# Minibinder replacements against YfkN

The target was the bacterial trifunctional nucleotide phosphoesterase protein YfkN, possibly a single domain of it.

Target sequence: MKYGRVIITLISILFSLTLYSQDLVILHTNDTHSNIEPVASGKNKGLGGFQRRANYIQSVRDSVKNILLLDAGDYNQGTPYFTLFKGEAEVMLYNAMGYDAVCLGNHEFDNGEKQLAERLAKAKYPTVCSNYDFSGSPLKDIIKPYVIIEKGGKRIGILGLLLNLNGYVSESARSGVKYLDVLKSANKTARFLKNKKDCDIVIALTHLGYEHEEGSLSPSDTDLASNSTNIDIIVGGHTHTFLKSPVVVKNRAGKGVLVTQMGTAGVFVGRIDLYF

Starting minibinder: MRIRQRPFPLNEKDYPDTPKNRKKRRKRREKWIKLFLKFQKEKMKKDGKKYKEEYQEVINKREKRLEEVKKE

Modelled complex:
């Protein structure tokens, strides 16, 4: 009888502790394009805005212990706010919303590498990019190839991938950075995160596009997923694709890779609930 | 590991519309307006003459919005 009461008490304490740490919620955005106010024109007119986004994020933080908030690039350029504040307003707001990691989009480079480095120096969040050599750029000490974040008792590896900037930004805006093969860089970094850093989850934050025409020389998110071995989730951007339902692509090991993208202009927040 | 994806549209409500949640939304909205006003005023001081009228117009719009939110 004495041992039975002690065992029941210990089981109750342990059960309470496990209930406390079960969920991780990933919130994600892409291609928000300086839409600080609700969208001013077009089919999305009156939708989004940083206040609605911030309020939703906070409501999730109020009800969920473990949040990971990610952005897949191109959060700059698209409204007079970028013209006036040159991306500093977006950095200030992302700091205040508590973004955990972002990747680069092509529009981050629109005012050149030096200006980008100066505003990202004010960021409280890391910017990841695994497939560029930044050694010749003022970005070399700002951009990380990956980060590892511990949430919900899990080690989460986050890598970044950026399309070839040639054809998207002026040569002077990209002269100090060198494009590296997307698939080789992604697989090398994901393998390292999985096998050497013991990450439980590997996320690719990408600015590649969801899907490209057959024969394209530029990898898409679906190309990345199918040619990978150690990536679990792809959070993408660039093509402004809205994926209402999850897309699962089998990789080289026959494992499913989740691919998602949330359109443009910050009219949606993507939400991925993970259960352990 | 189980995964559930559920995009959230930012068109009307961030969460259920209750009196308690309406108060929270007003308080958060006021906080965000004040934060952005502080940023705009600091930028206006730093940038001096350049974009002076644009800065003042955006500041005036935000101050008007703050007064409206306080009355909600």
């Amino acid at each position: 009888m004495k041992y039975g009461r002690v065992i029941i008490t210990l089981i109750s304490i342990l059960f309470s502790l496990t209930l406390y740490s079960q969920d991780l919620v990933i919130l994600h955005t892409n291609d928000t394009h300086s839409n600080i106010e609700p969208v001013a024109s077009g089919k999305n007119k009156g939708l989004g805005g940083f206040q609605r986004r911030a309020n939703y994020i906070q409501s999730v933080r109020d009800s969920v212990k473990n949040i990971l908030l990610l952005d897949a690039g191109d959060y700059n350029q698209g409204t007079p706010y970028f013209t006036l504040f040159k991306g500093e307003a977006e950095v200030m707001l992302y700091n205040a919303m508590g973004y955990d990691a972002v990747c680069l989009g092509n529009h981050e480079f629109d005012n050149g590498e030096k200006q980008l480095a100066e505003r990202l120096a004010k960021a409280k969040y890391p910017t990841v990019c695994s497939n560029y050599d930044f050694s010749g750029s003022p970005l070399k000490d700002i951009i990380k190839p990956y980060v590892i974040i511990e949430k919900g008792g899990k080690r989460i590896g986050i890598l970044g991938l950026l399309l070839n900037l040639n054809g998207y930004v002026s040569e002077s805006a990209r002269s100090g950075v060198k494009y590296l093969d997307v698939l080789k860089s992604a697989n090398k970094t994901a393998r390292f995160l999985k096998n050497k850093k013991d990450c439980d989850i590997v996320i690719a934050l990408t600015h590649l596009g969801y899907e490209h025409e057959e024969g394209s020389l530029s990898p898409s998110d679906t190309d990345l997923a199918s040619n990978s071995t150690n990536i679990d989730i792809i959070v993408g951007g660039h093509t402004h694709t809205f994926l209402k339902s999850p897309v699962v692509v089998k990789n080289r090991a026959g494992k499913g890779v989740l691919v998602t993208q949330m359109g443009t202009a910050g009219v949606f927040v993507g939400r991925i609930d993970l259960y352990f | 590991m189980r995964i559930r994806q559920r995009p959230f549209p930012l068109n009307e409500k961030d969460y259920p519309d209750t009196p308690k949640n309406r108060k929270k939304r007003r308080k958060r909205r006021e906080k965000w307006i004040k934060l952005f006003l502080k940023f705009q005023k600091e930028k206006m001081k730093k940038d001096g003459k350049k974009y002076k009228e644009e800065y003042q117009e955006v500041i005036n719009k935000r101050e008007k919005r703050l007064e409206e939110v306080k009355k909600e």

All structures and binding outcomes here were computed predictions, not measurements.

## 1. Positions 8 and 43

Replacing F to E at position 8 and K to D at position 43 put this mutant far behind the starting design in the prediction. Binder F8, in a loop, had rested against target Y56 and shared a backbone hydrogen bond with target V269. Binder K43, in the first helix, had touched target F85 and formed a salt bridge with target E88.

The mutant could not be placed reliably on the target. Trading an aromatic contact for a charge and putting an acid beside target E88 were both plausible causes. The starting design remained the baseline.

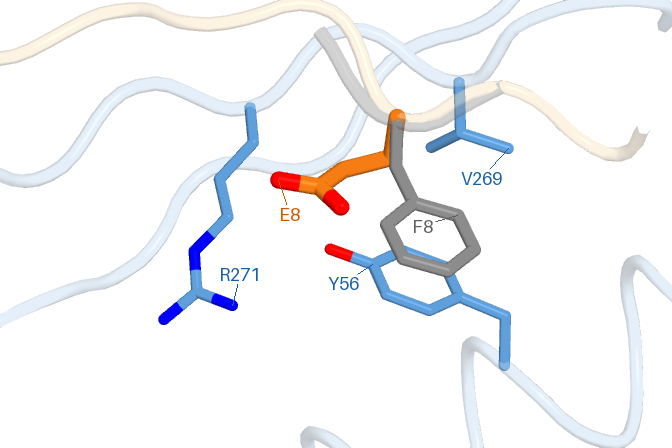
F to E at binder position 8, with the old side chain in gray, the new one in orange, and target Y56, V269 and R271 in blue. In every panel, a dashed line is a polar contact in that particular model; the description keeps to bonds found in a majority of the models.

## 2. Position 15

Y to F at position 15 left predicted affinity about the same. Both rings lay against target S59 from this loop position, and binder N11 gained a backbone hydrogen bond to target R52. The tyrosine hydroxyl appeared dispensable, and the baseline kept Y15.

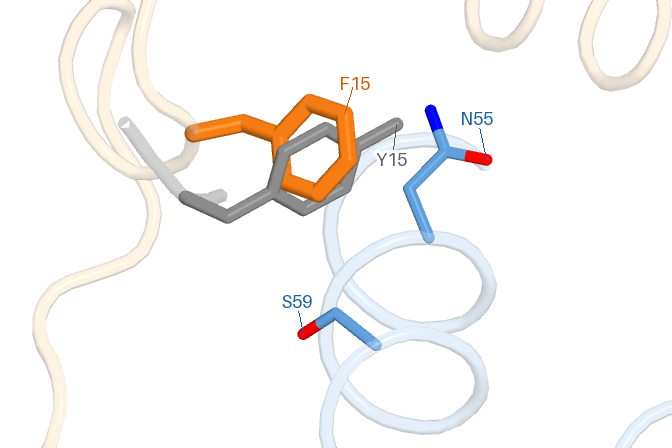
Y to F at binder position 15, near target N55 and S59.

## 3. Positions 6, 11 and 32

With R to Y at position 6, N to T at position 11 and W to E at position 32, the design ranked far worse. In the binder's loop, R6 had formed a salt bridge with target D273, while N11 only grazed target L47 and R52. W32, on the first helix, had sat against target F50, A54, A96 and M97.

No dependable complex emerged. A carboxylate is costly to bury in such a nonpolar patch, which made position 32 the main suspect, although it was not tested alone. All three replacements were dropped.

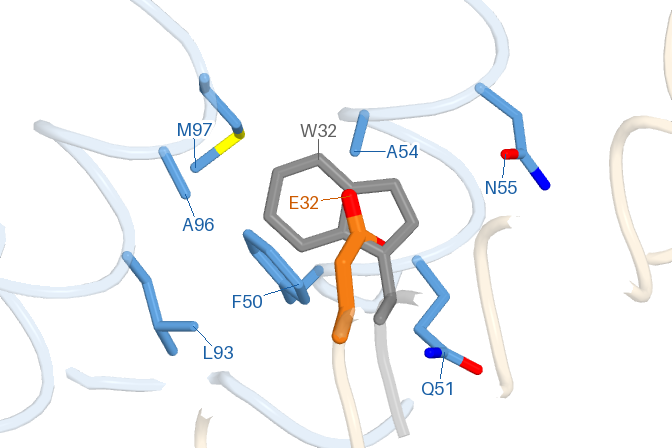
W to E at binder position 32, among target residues including F50, A54, A96 and M97.

## 4. Positions 28 and 54

The predicted effect of R to Q at position 28 and E to H at position 54 was negative. Binder R28, on the first helix, had lain along target N55 and Q58 and paired with target D62. Binder E54, on the second helix, had touched target L84.

Glutamine could not retain the salt bridge, but the mutant's placement was too uncertain to show which replacement mattered. The baseline stood.

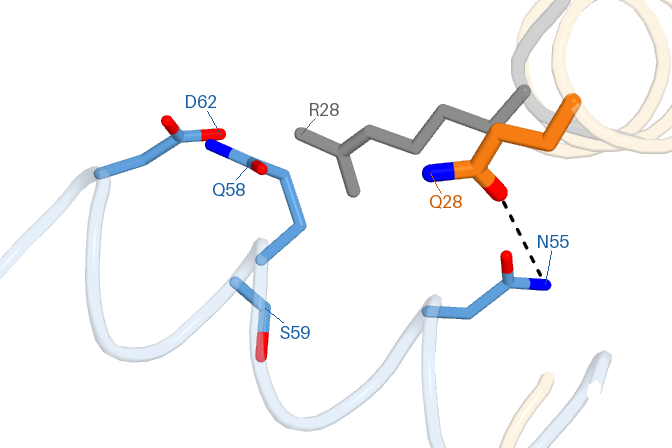
R to Q at binder position 28, beside target N55, Q58 and D62.

## 5. Positions 1 and 12

M to W at position 1, together with E to R at position 12, ranked about level with the baseline. The binder's terminal tryptophan kept methionine's contacts with target I201 and F276 and also reached target D232 and L274. In the loop, binder E12 had only brushed target R52, and arginine found no lasting partner. The extra contact at the chain's end brought no net gain, and neither replacement was kept.

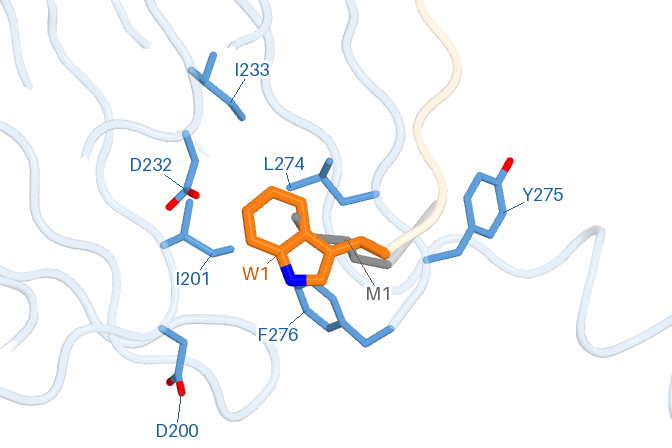
M to W at binder position 1, near target I201, D232, L274 and F276.

## 6. Positions 6 and 7

The prediction hardly moved for R to Q at position 6 with P to F at position 7. Binder Q6 retained the backbone hydrogen bond to target R271. It lost the salt bridge to target D273, but also removed a positive charge from beside target R271, so the effects may have offset each other.

Binder F7 added target F268 to proline's contacts with target F242, K244 and M262, while binder Q5 lost its hydrogen bond to target T260. The baseline was unchanged.

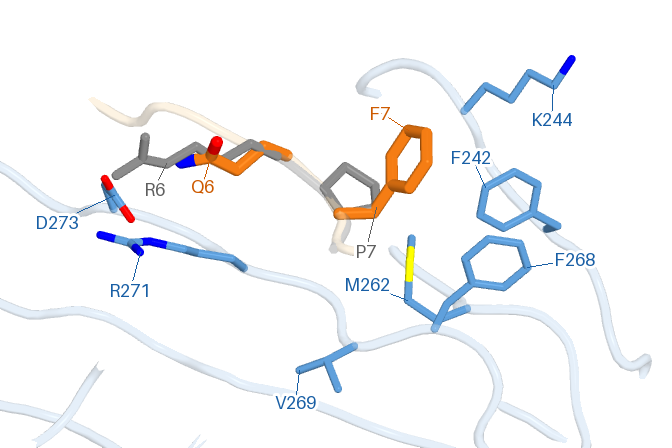
R to Q at binder position 6 and P to F at position 7, with target F242, M262, F268, R271 and D273.

## 7. Position 40

Predicted affinity was far lower with Q to R at position 40. Binder Q40, on the first helix, had leaned against target F85, and the arginine mutant had no trustworthy bound arrangement. A long, charged side chain may have been hard to accommodate near target Y81 and F85. The replacement was discarded.

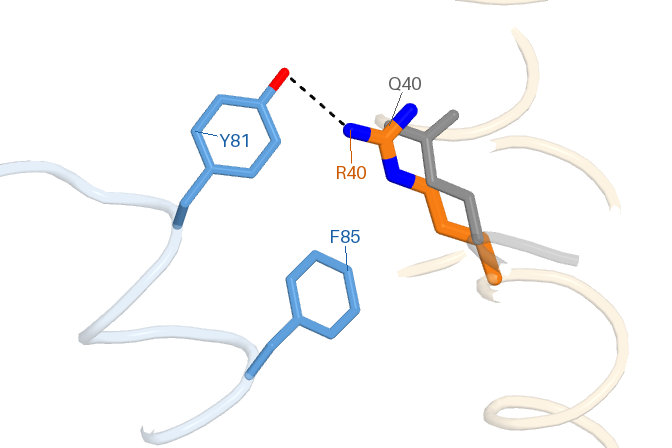
Q to R at binder position 40, near target Y81 and F85.

## 8. Position 40

Q to M at position 40 came out ahead in the prediction. Methionine kept the contact with target F85. Nearby, binder I33 gained target Q51, while binder F36 lost target A89 and L93.

Taken with the arginine result, this suggested that the aromatic surface favored a flexible, nonpolar neighbor over an amide or a charge. The mutant became the baseline.

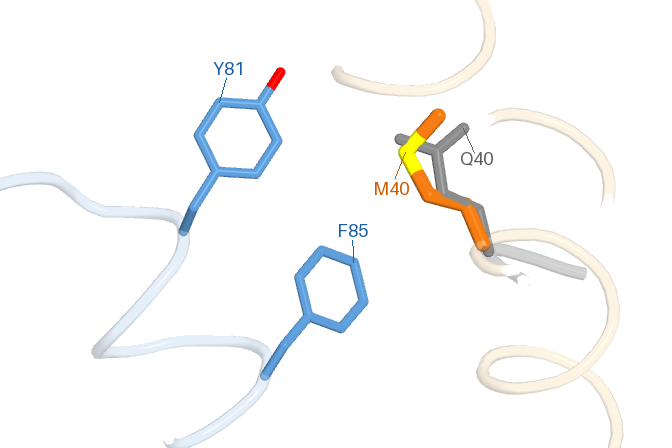
Q to M at binder position 40, near target Y81 and F85.

## 9. Positions 5 and 39

A mutant carrying Q to Y at position 5 and F to H at position 39 was predicted to bind more weakly. In the binder's strand, Y5 kept glutamine's contact with target P246 and its hydrogen bond to target T260. It also spread over target K244 and S245 and hydrogen-bonded to the backbone of target L243.

On the first helix, binder H39 still met target E88, A89 and M92 but lost target F85. The smaller, more polar ring may have cost more than tyrosine supplied, though burying the tyrosine hydroxyl could also have carried a penalty. Neither was retained.

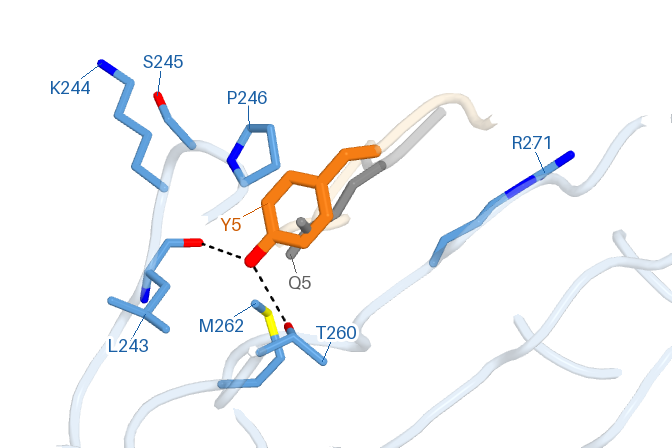
Q to Y at binder position 5, with target L243, K244, S245, P246 and T260.

## 10. Positions 5, 9 and 39

Combining Q to F at position 5, P to L at position 9 and F to W at position 39 raised predicted affinity. Binder F5 gave up the hydrogen bond to target T260 but lay against target K244, S245, P246, T260, M262 and I272, a surface with ample nonpolar character. In the loop, binder L9 touched target F268 as proline had.

Binder W39 preserved phenylalanine's contacts with target F85, E88, A89 and M92. Broader hydrophobic burial was a reasonable explanation, but no single replacement could be credited. All three entered the baseline.

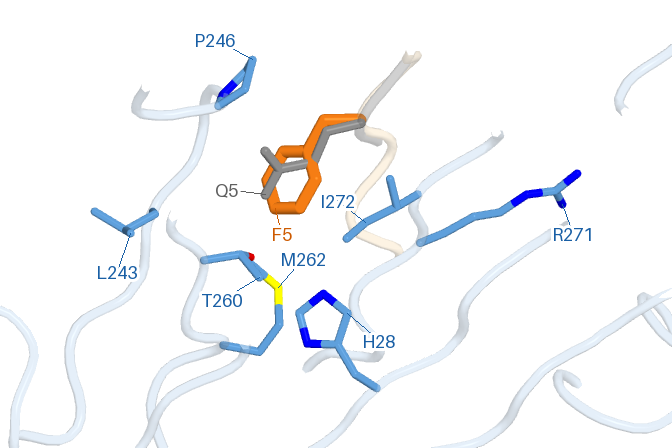
Q to F at binder position 5, among target residues including P246, T260, M262 and I272.

## 11. Positions 6, 11 and 28

R to Y at position 6, N to K at position 11 and R to N at position 28 had little combined predicted effect. Binder Y6 exchanged the salt bridge for hydrogen bonds to target R271 and D273, and binder K11 kept asparagine's backbone hydrogen bond to target R52.

Binder N28 lost target Q58 and D62 and scarcely reached target N55. The salt bridge to target D62 thus seemed dispensable in this setting, so its loss need not have explained mutant 4. The baseline was retained.

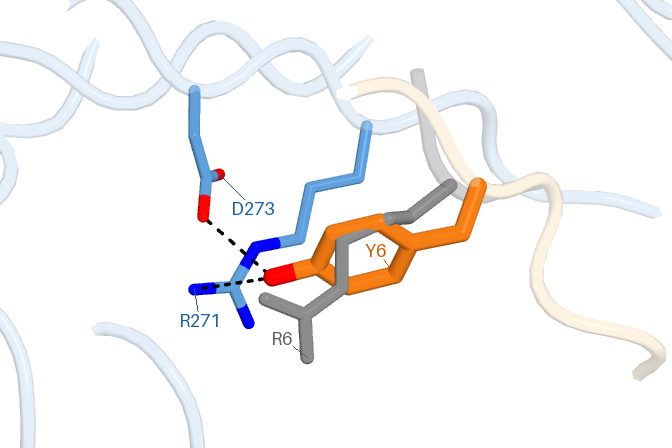
R to Y at binder position 6, beside target R271 and D273.

## 12. Positions 10, 11 and 55

The mutant with L to Y at position 10, N to G at position 11 and Y to L at position 55 fell behind in the prediction. Binder L10 had nestled among target G48, R52, R53, Y56, V267 and V269. Tyrosine kept these neighbors and added target G266, but lost the backbone hydrogen bond to target G48.

Binder G11 lost the hydrogen bond to target R52, and binder L55, on the second helix, kept target F85 but lost target L84. A bulkier ring and a flexible glycine may have unsettled the loop, although position 55 could also have contributed. None was carried forward.

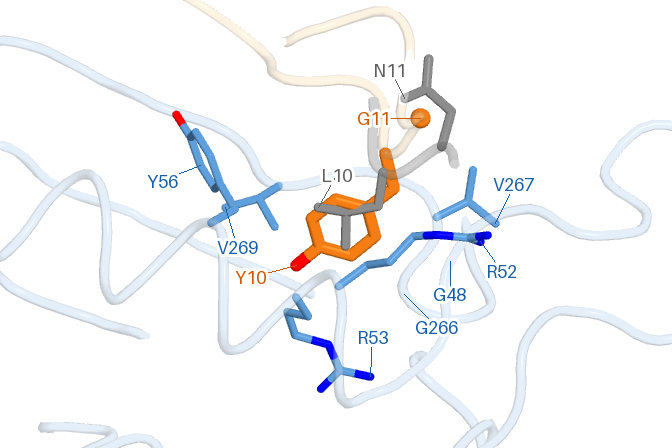
L to Y at binder position 10 and N to G at position 11, with target G48, R52, R53, Y56 and V267.

## 13. Position 6

On its own, R to Y at position 6 ranked essentially even with the baseline. The binder's tyrosine again hydrogen-bonded to target R271 and D273 and kept the backbone pairing, apparently making up for the salt bridge. This pointed to the other replacements in mutant 3, though that baseline had differed. Binder R6 stayed.

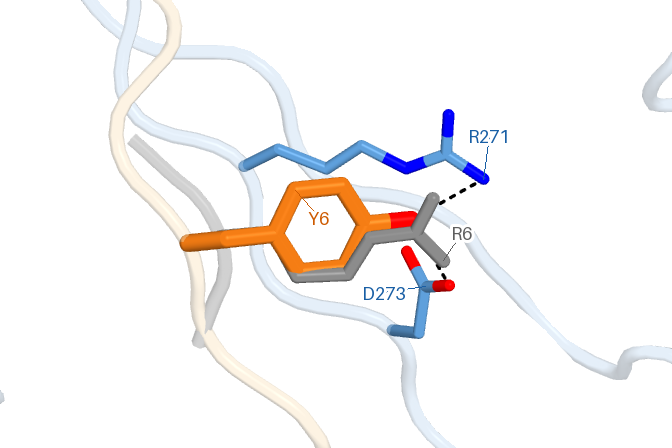
R to Y at binder position 6, with target R271 and D273.

## 14. Positions 2 and 55

With R to K at position 2 and Y to H at position 55, the binder was predicted to bind more tightly. In the strand, binder K2 kept arginine's backbone hydrogen bond and contact with target Y275. Binder H55 held target L84 but released target F85.

Along the second helix, binder I59 gained target L84 and binder R62 settled against target Y81, while binder E54 left target L84. The helix may have reseated, but the contacts did not clearly explain the gain. Both replacements were kept.

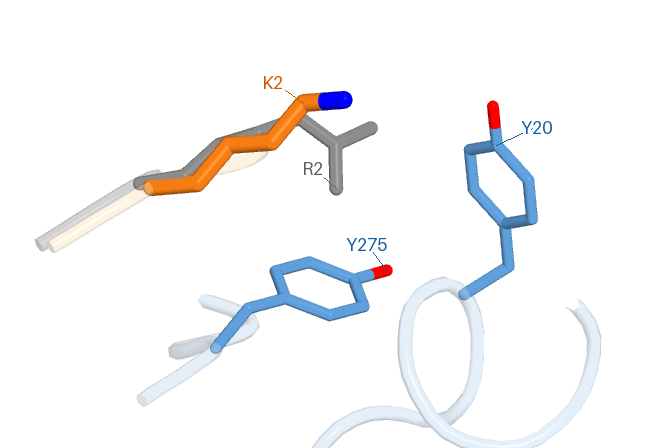
R to K at binder position 2, near target Y20 and Y275.

## What the predictions favored

Mutant 14 was the best design and ranked far better than the start. It carried K2, F5, L9, W39, M40 and H55, and its interface was predicted with confidence.

Final sequence: MKIRFRPFLLNEKDYPDTPKNRKKRRKRREKWIKLFLKWMKEKMKKDGKKYKEEHQEVINKREKRLEEVKKE

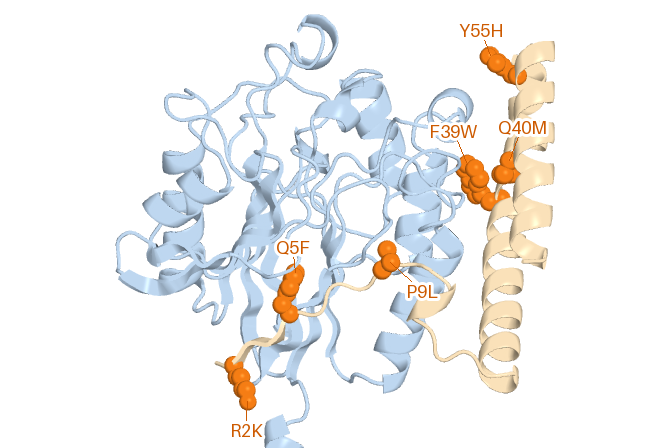
The final complex, with the target in pale blue, the binder in pale orange, and side chains that differ from the start as orange spheres.

The predictions favored a strand and loop anchored by backbone hydrogen bonds, from binder positions 2, 4, 6, 8 and 10 to target Y275, D273, R271, V269, V267 and G48. The best design had phenylalanine at binder positions 5 and 8 and leucine at 9 and 10. Position 6 tolerated arginine, tyrosine or glutamine, and position 15 either tyrosine or phenylalanine.

On the first helix, the favored pattern was large aromatics at binder positions 32, 36 and 39, covering the target surface around F50, A89, M92 and M97. Binder M40 sat beside target Y81 and F85, and binder K43 paired with target E88. The second helix covered target L84, including through binder H55.

The clearest replacement to avoid was arginine at binder position 40. Acids at binder positions 8, 32 and 43, histidine at 39 and tyrosine at 10 also appeared in lower-ranking mutants, but only alongside other replacements.